User: The target is an RCK N-terminal domain-containing protein from Bacilli, possibly a single domain of it: MANSHQQQSFAVLGLGKFGMALPMALLQADQDVFLVIDSNEEVVNDVAHLVTHAVIADATDEDELRDLDIGSFDHVFVTMGENVEGSIITTMLAKKIGAPDVTTRANN

The starting design is a 79-residue minibinder: MNILEAEVNIVAPNPDNPDQDILLRATLYMDEDTHEVEVEVLKQPKVPPPDFVYRLPGGRYIAMTEGGPILVEFDDVNQ

This is the structural model for those sequences.
């Protein structure tokens, strides 16, 4: 049914400047991107055909992240572009909720 | 005062060569009320590759390029 070869779950919180490049890279690695969230509806619509769930949500809202079960994903990647404070908040919330591996991008 | 502490990966510009990124392991400390943040870097690669690499299980990697992240299969990343 599903690939038995080392499949892991990924969530991408904010697409930032990378757009679809990160989901595409994960798909090429035979890793399904299970969840993408972004606050911009057009961004979500653009990626919706590539991922299991594409959701319009505020990644800095703890209740929304808990509702999406962010802590259940093996890897969480946070890239919210120019929103540095939002990126840090989202990163901390993902760890607080229980995500085991969180990666964020910093411009400095 | 309530301080959150989290150990995370950070992709950041290499201070010695800003044209490339490096992967850092760091502890973040955030005041929940003010959102003030401190960073304590735990690891910094000594010989970074030309592009940032995020390691996946099974010897696969995600490299950060000019066009964004791409998949790289094993052994191109020598420490």
């Amino acid at each position: 049914m599903a690939n038995s070869h080392q499949q892991q779950s990924f969530a991408v919180l904010g697409l930032g400047k990378f757009g679809m490049a990160l989901p595409m890279a994960l798909l090429q690695a035979d890793q399904d991107v299970f969840l993408v969230i972004d606050s911009n509806e057009e961004v979500v619509n653009d990626v919706a055909h590539l991922v299991t769930h594409a959701v319009i949500a505020d990644a800095t809202d703890e209740d929304e992240l808990r509702d999406l079960d962010i802590g259940s994903f093996d890897h969480v990647f946070v890239t919210m572009g120019e929103n540095v404070e939002g990126s840090i908040i989202t990163t901390m919330l993902a760890k607080k909720i229980g995500a085991p591996d969180v990666t964020t991008r910093a411009n400095n | 005062m309530n301080i959150l502490e989290a150990e995370v990966n950070i992709v950041a510009p290499n201070p010695d060569n800003p044209d490339q990124d490096i992967l850092l392991r760091a502890t973040l400390y955030m005041d929940e009320d003010t959102h003030e943040v401190e960073v304590e870097v735990l690891k910094q690669p000594k010989v970074p590759p030309p592009d940032f690499v995020y390691r996946l299980p099974g010897g696969r990697y995600i490299a950060m390029t000019e066009g964004g992240p791409i998949l790289v299969e094993f052994d191109d990343v020598n420490q």

Where do they meet?

Model: Every structure and outcome discussed here is computed rather than measured. The binder's first strand pairs with a target strand, with Asn9 and Val11 making backbone hydrogen bonds to the target's Val102, Thr104 and Ala106. Nearby, binder Asp21 forms a salt bridge with target Arg105.

The binder's Leu4, Ala6, Val8, Leu28, Met30, His35 and Val37 cover the target's helical stretch from Glu85 to Lys96. Its later strands reach the target's Phe10, Phe18, Leu22, Leu26 and Ala29. Each variant is built on the incumbent, the best design so far, and all substitutions are in the binder.

User: What happens with proline 13 to valine and leucine 71 to glutamine?

Model: Predicted binding is about the same, so the starting design stays. Position 13 lets go of the target's Asn107 and Asn108, position 71 leaves Ala29, and binder Val11 stops resting against target Arg105. A new salt bridge between binder Arg25 and target Asp101 may compensate.

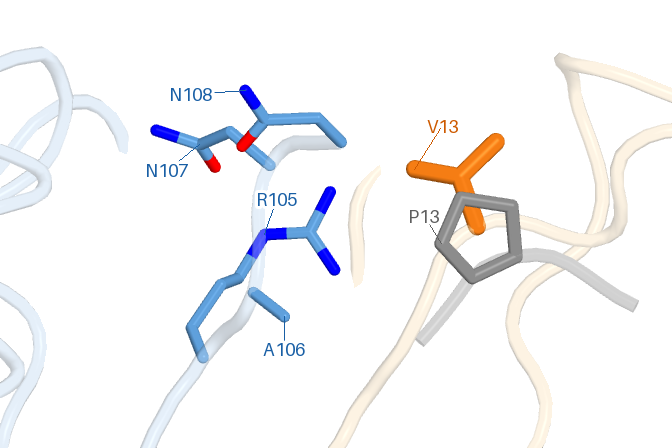
Proline 13 to valine, with the old side chain gray, the new one orange, and target residues Arg105 to Asn108 blue. Dashes in these pictures mark polar contacts in a single prediction; the text follows the consensus of the predictions, so the two can differ.

User: And isoleucine 10 to arginine, methionine 30 to leucine and arginine 60 to tyrosine?

Model: This variant underperforms in silico. In the incumbent, Ile10 grazes the target's Thr104 and Ala106, Met30 lies against target Met92, and Arg60 hydrogen-bonds to the backbone of target Ala29. The variant has no reliable placement, so its contacts cannot tell us which change matters.

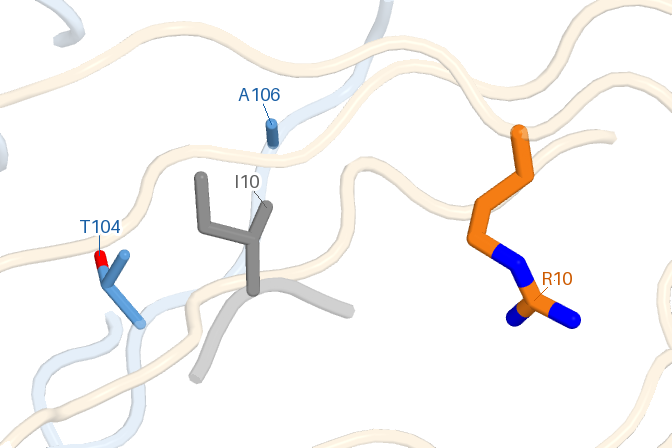
Isoleucine 10 to arginine, overlaid on the incumbent's pose beside target Thr104 and Ala106.

User: What about alanine 6 to methionine with glutamate 7 to serine?

Model: It is a poorer predicted binder, and its position is uncertain. Binder Ala6 normally tucks against the target's Met92 and Lys95, while Glu7 bonds to that lysine through its backbone. Methionine may be too bulky there, though the serine could also contribute.

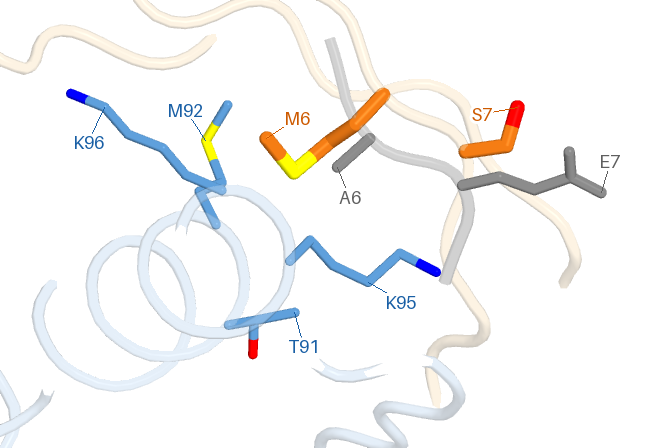
Alanine 6 to methionine and glutamate 7 to serine, near target Thr91, Met92, Lys95 and Lys96.

User: How do isoleucine 10 to alanine and isoleucine 70 to methionine fare?

Model: Together they underperform in silico, leaving no dependable pose. Both isoleucines only brush the target, the first at Thr104 and Ala106 and the second at Ala25, so contacts explain little. Isoleucine favors strands, and these two may support the binder's own fold.

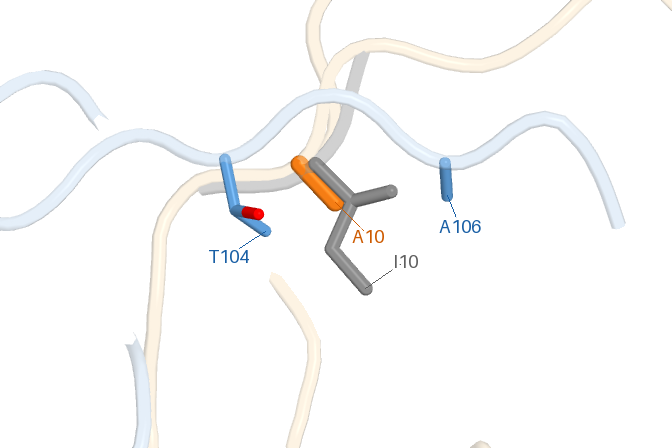
Isoleucine 10 to alanine, beside target Thr104 and Ala106.

User: Suppose we change asparagine 9 to aspartate, isoleucine 10 to methionine and aspartate 21 to threonine?

Model: The result is a poorer predicted binder that cannot be placed with confidence. Binder Asn9 hydrogen-bonds to the target's Asp101 and Thr103, and aspartate would replace its donor group with a negative charge facing another. Threonine also cannot keep the salt bridge to target Arg105. Either could hurt, but neither is isolated.

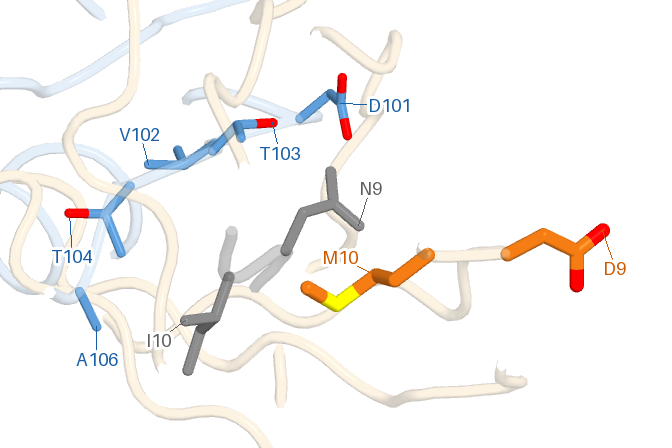
Asparagine 9 to aspartate and isoleucine 10 to methionine, overlaid on the incumbent's pose along target Asp101 to Thr104 and Ala106.

User: What of alanine 6, valine 11 and glycine 67, each to tyrosine?

Model: The combination underperforms in silico, with no trustworthy arrangement. Binder Ala6 sits against the target helix and Val11 against target Arg105, whereas Gly67 lies in a loop without lasting contact. Large rings may crowd the interface, or the loop may need glycine's flexibility.

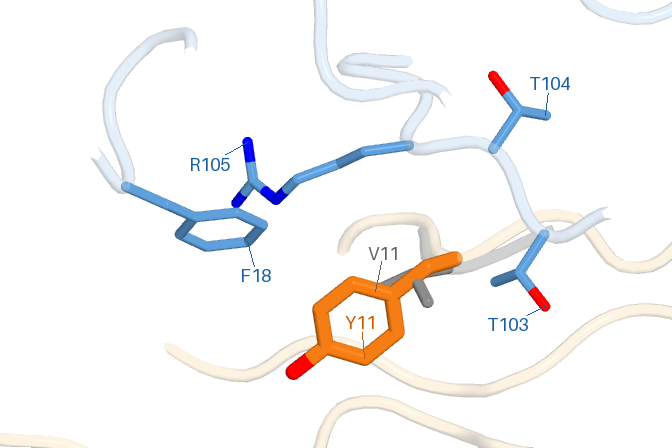
Valine 11 to tyrosine, with target Phe18, Thr103, Thr104 and Arg105.

User: And arginine 55 to glutamine with phenylalanine 74 to leucine?

Model: This pair outperforms the starting design in silico and gives a new incumbent. Neither position, in the fourth strand and a late loop respectively, touches the target consistently before or after, so the effect seems indirect. Elsewhere, binder Arg60 and Leu71 gain packing against target Ala29 and Ala25, while binder Ile62 leaves target Leu26.

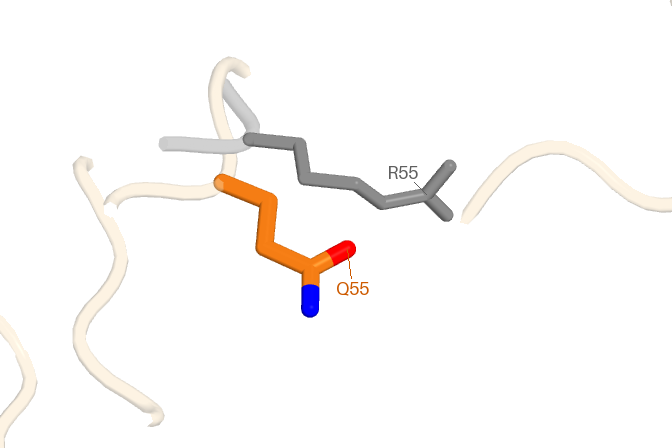
Arginine 55 to glutamine, with no target residue near enough to draw.

User: What about alanine 12 to isoleucine, proline 49 to lysine and tyrosine 54 to isoleucine?

Model: That makes a poorer predicted binder, with an unresolved pose. In the incumbent, Tyr54 nestles against the target's Phe10, His75 and Phe77 and hydrogen-bonds to the histidine. Binder Ala12 just reaches target Ala106, and Pro49 has no stable contact. The cost cannot be assigned to one substitution.

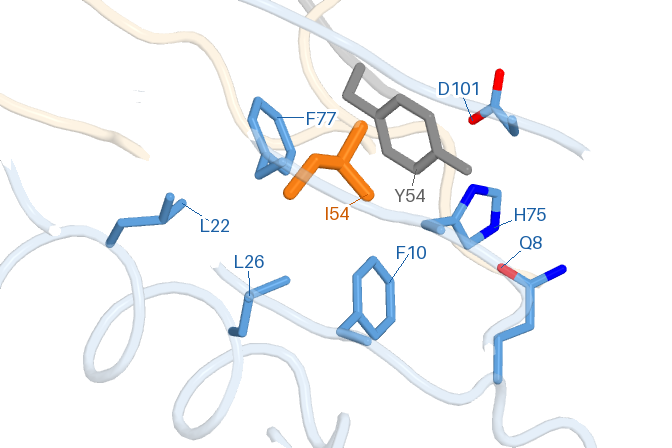
Tyrosine 54 to isoleucine, among target residues including Phe10, His75 and Phe77.

User: What about proline 45 to lysine with tyrosine 54 to isoleucine?

Model: This is a far better predicted binder, and both substitutions carry forward. Ile54 still lies against target Phe10 and His75, without the tyrosine's hydrogen bond or its contact with Phe77. Position 45, in the third strand, has no consistent partner in either form.

The binder also shifts. Its Phe52 meets the target's Phe10 and Leu22, and its Pro50 backbone bonds to target Arg105. In exchange, binder Glu7, Leu56 and Arg60 give up interactions with target Lys95, Phe10 and Ala29, respectively. Burying Phe52 among nonpolar residues may explain the gain. Since Ile54 also appears in the preceding variant, its companions evidently matter.

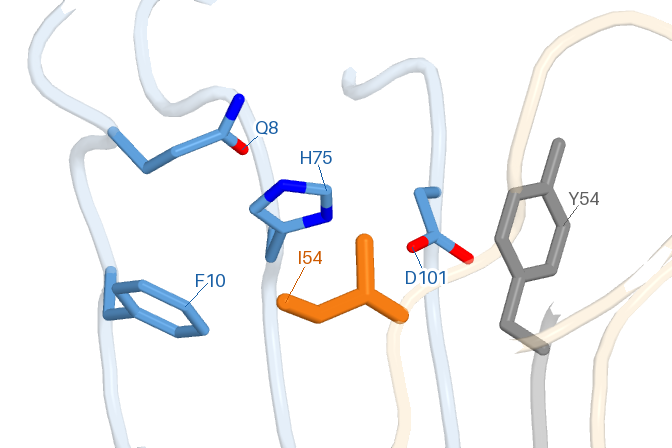
Tyrosine 54 to isoleucine, with the old binder overlaid on the new pose near target Gln8, Phe10, His75 and Asp101.

User: How about valine 11 to alanine and histidine 35 to aspartate?

Model: They underperform badly in silico, and no convincing pose emerges. Binder His35 hydrogen-bonds to target Glu85 and leans on Ile89, so aspartate there could be repelled by the glutamate. Alanine can make the backbone bonds of Val11, but may hold the strand less firmly.

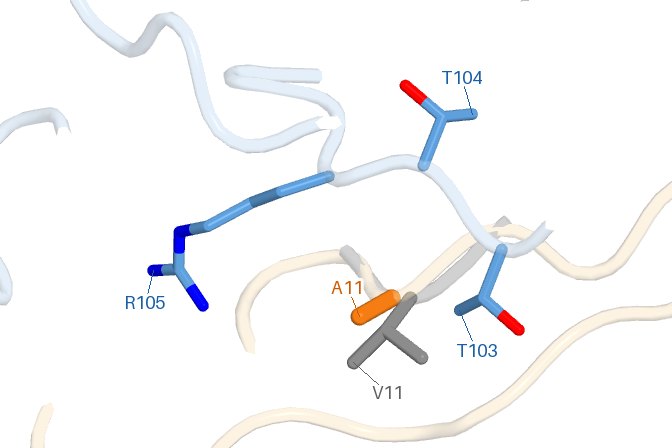
Valine 11 to alanine, beside target Thr103, Thr104 and Arg105.

User: And alanine 6 to serine with leucine 28 to glutamine?

Model: The variant is a much poorer predicted binder. Both positions still touch target Met92, and Ser6 keeps the contact with Lys95, although binder Phe52 loses target Phe10. The likely problem is chemistry: polar groups pressed against methionine shed water without gaining good hydrogen-bond partners.

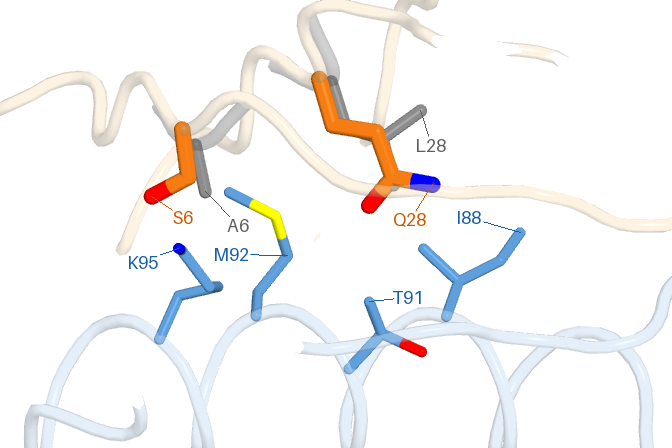
Alanine 6 to serine and leucine 28 to glutamine, near target Ile88, Thr91, Met92 and Lys95.

User: What do leucine 4 to isoleucine and asparagine 9 to aspartate do?

Model: In silico they underperform by a wide margin, with no reliable placement. Aspartate 9 again features in a setback, consistent with repulsion from target Asp101. However, binder Leu4 covers the target's Met92 and Lys96, and isoleucine's different branching might fit poorly there.

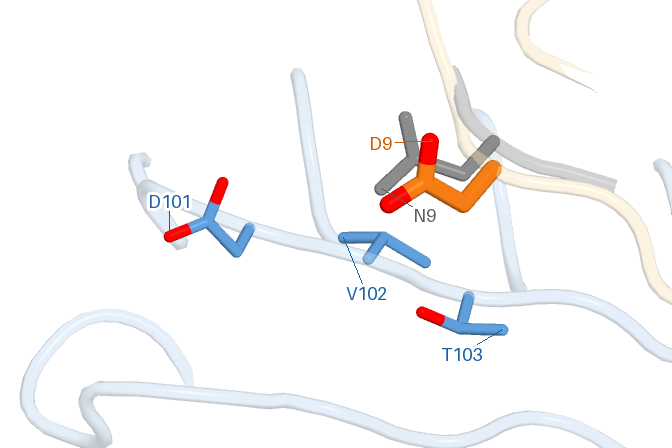
Asparagine 9 to aspartate, beside target Asp101, Val102 and Thr103.

User: Consider valine 11 to threonine, phenylalanine 52 to leucine and glutamine 55 to methionine.

Model: A far poorer predicted binder results. Thr11 preserves the strand pairing, but Leu52 loses the ring's contacts with the target's Phe10, Leu22, Ala25 and Leu26. Gln55, which in the incumbent touches target Asp101 and makes a backbone hydrogen bond with it, loses both as methionine. The bond from binder Pro50 to target Arg105 also goes. Leucine may be too small for this hydrophobic patch, though it is not tested alone.

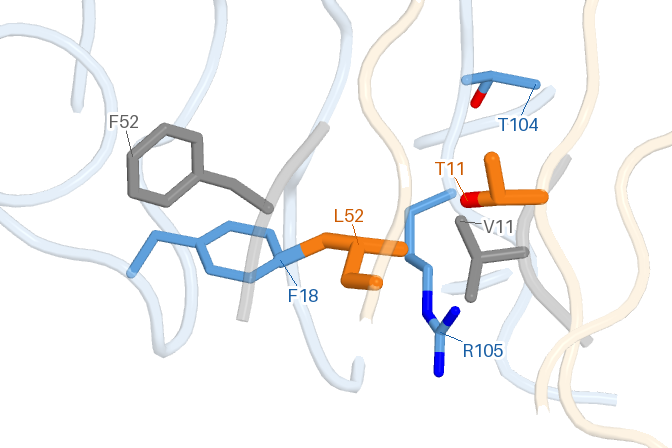
Phenylalanine 52 to leucine and valine 11 to threonine, with the old binder overlaid on the new pose and target Phe18, Thr104 and Arg105 drawn.

User: What about leucine 28 to methionine, lysine 46 to arginine and proline 49 to lysine?

Model: This variant outperforms the incumbent in silico and replaces it. Met28 lies against target Met92 as leucine does, and positions 46 and 49 remain without lasting contacts. Binder Phe52 trades target Phe10 for Ala29. These modest differences do not clearly explain the improvement.

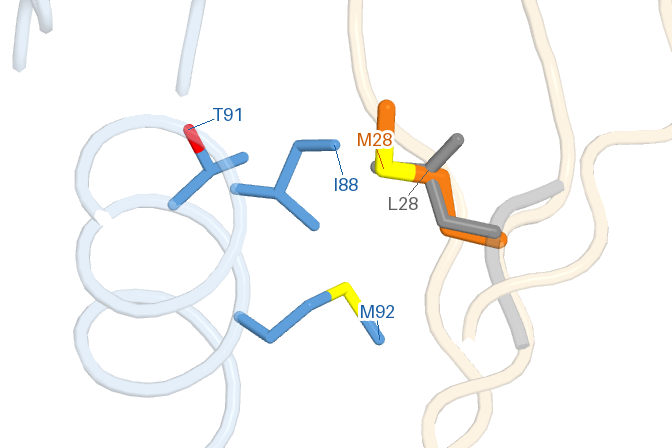
Leucine 28 to methionine, near target Ile88, Thr91 and Met92.

User: And glutamate 5 to glutamine with phenylalanine 52 to tyrosine?

Model: It comes out about level in silico, so the incumbent stays. Position 5 only skims target Met92 either way. Tyr52 keeps the target's Leu22, Ala25, Leu26 and Phe77 while losing Ala29, suggesting that either aromatic ring suits this patch.

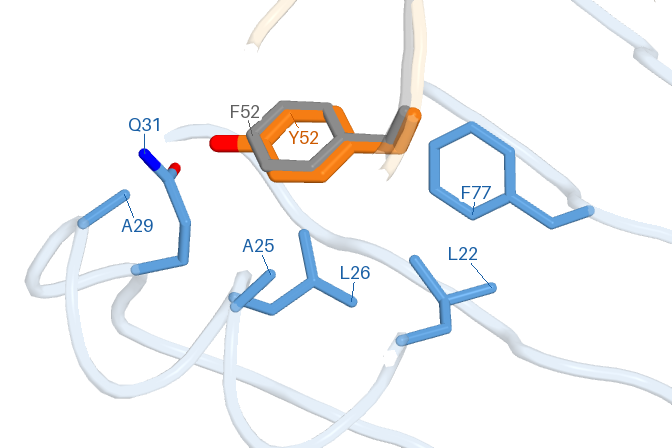
Phenylalanine 52 to tyrosine, among target Leu22, Ala25, Leu26, Ala29 and Phe77.

User: What happens on reverting methionine 28 to leucine and glutamine 55 to arginine?

Model: Predicted binding hardly changes, and the incumbent is kept. Leu28 still meets target Met92, and Arg55 retains the backbone bond to target Asp101. Binder Ile10 loses its packing against target Thr104, while binder Glu32 is no longer near the like-charged target Glu62. Neither Met28 nor Gln55 appears essential.

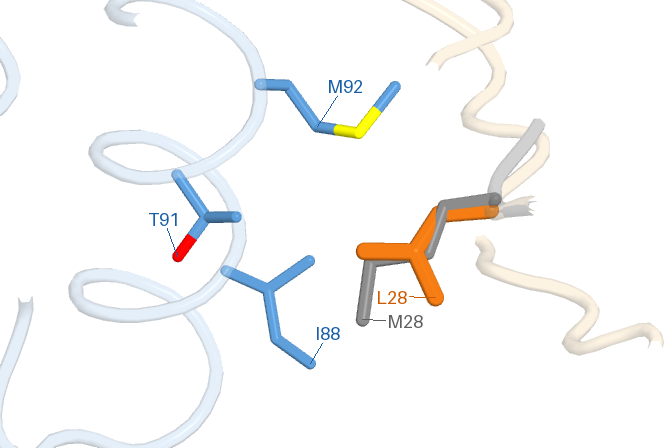
Methionine 28 to leucine, near target Ile88, Thr91 and Met92.

User: How about valine 11 to tyrosine, proline 13 to tryptophan and isoleucine 54 to arginine?

Model: This set underperforms heavily in silico. Tyr11 keeps valine's contacts, but Trp13 leaves the target's Asn107 and Asn108 and merely grazes Ala106. Arg54 abandons target Phe10 and His75, scarcely reaching Ala29, and its neighbors Val53 and Gln55 lose their links to target Thr103 and Asp101. A charge at this largely nonpolar site may dislodge the fourth strand, though the other substitutions could contribute.

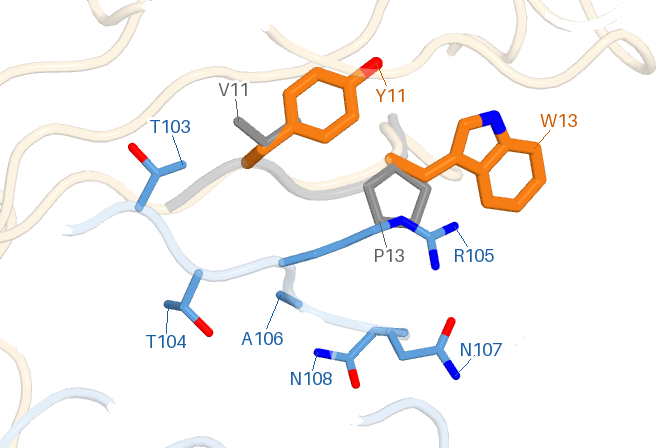
Valine 11 to tyrosine and proline 13 to tryptophan, along target Thr103 to Asn108.

User: Which design comes out best overall?

Model: The incumbent carrying Met28, Lys45, Arg46, Lys49, Ile54, Gln55 and Leu74 is a far better predicted binder than the start, with a confidently modelled interface. Its sequence is: MNILEAEVNIVAPNPDNPDQDILLRATMYMDEDTHEVEVEVLKQKRVPKPDFVIQLPGGRYIAMTEGGPILVELDDVNQ

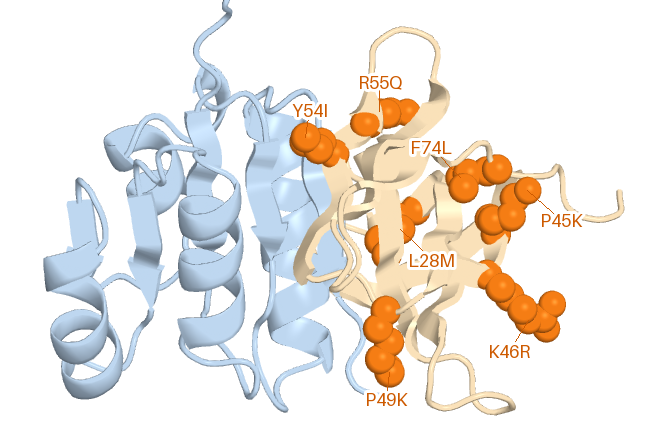
The whole final complex, with the target pale blue, the binder pale orange and side chains that differ from the start as orange spheres.

User: So what does this target want from a binder?

Model: The predictions favor a paired strand flanked by hydrophobic packing, though every variant combines substitutions, so individual preferences are inferences. Binder positions 9 and 11 supply backbone bonds to the target's Val102, Thr104 and Ala106. Asparagine suits position 9, where it also bonds to target Asp101 and Thr103, and an acid at position 21 complements target Arg105.

Against the target helix around Met92, they favor a small nonpolar residue at binder position 6 and leucine or methionine at 28, supported by Leu4, Val8, Met30, His35 and Val37. In the fourth strand, they favor an aromatic ring at 52 for the target's Leu22, Ala25, Leu26 and Phe77, and a hydrophobic residue such as isoleucine at 54 for its Phe10 and His75.

The changes to avoid, on these predictions, are acids facing target Asp101 or Glu85, polar replacements in the packing against target Met92, bulk at binder position 6, loss of the ring at 52, and arginine at 54.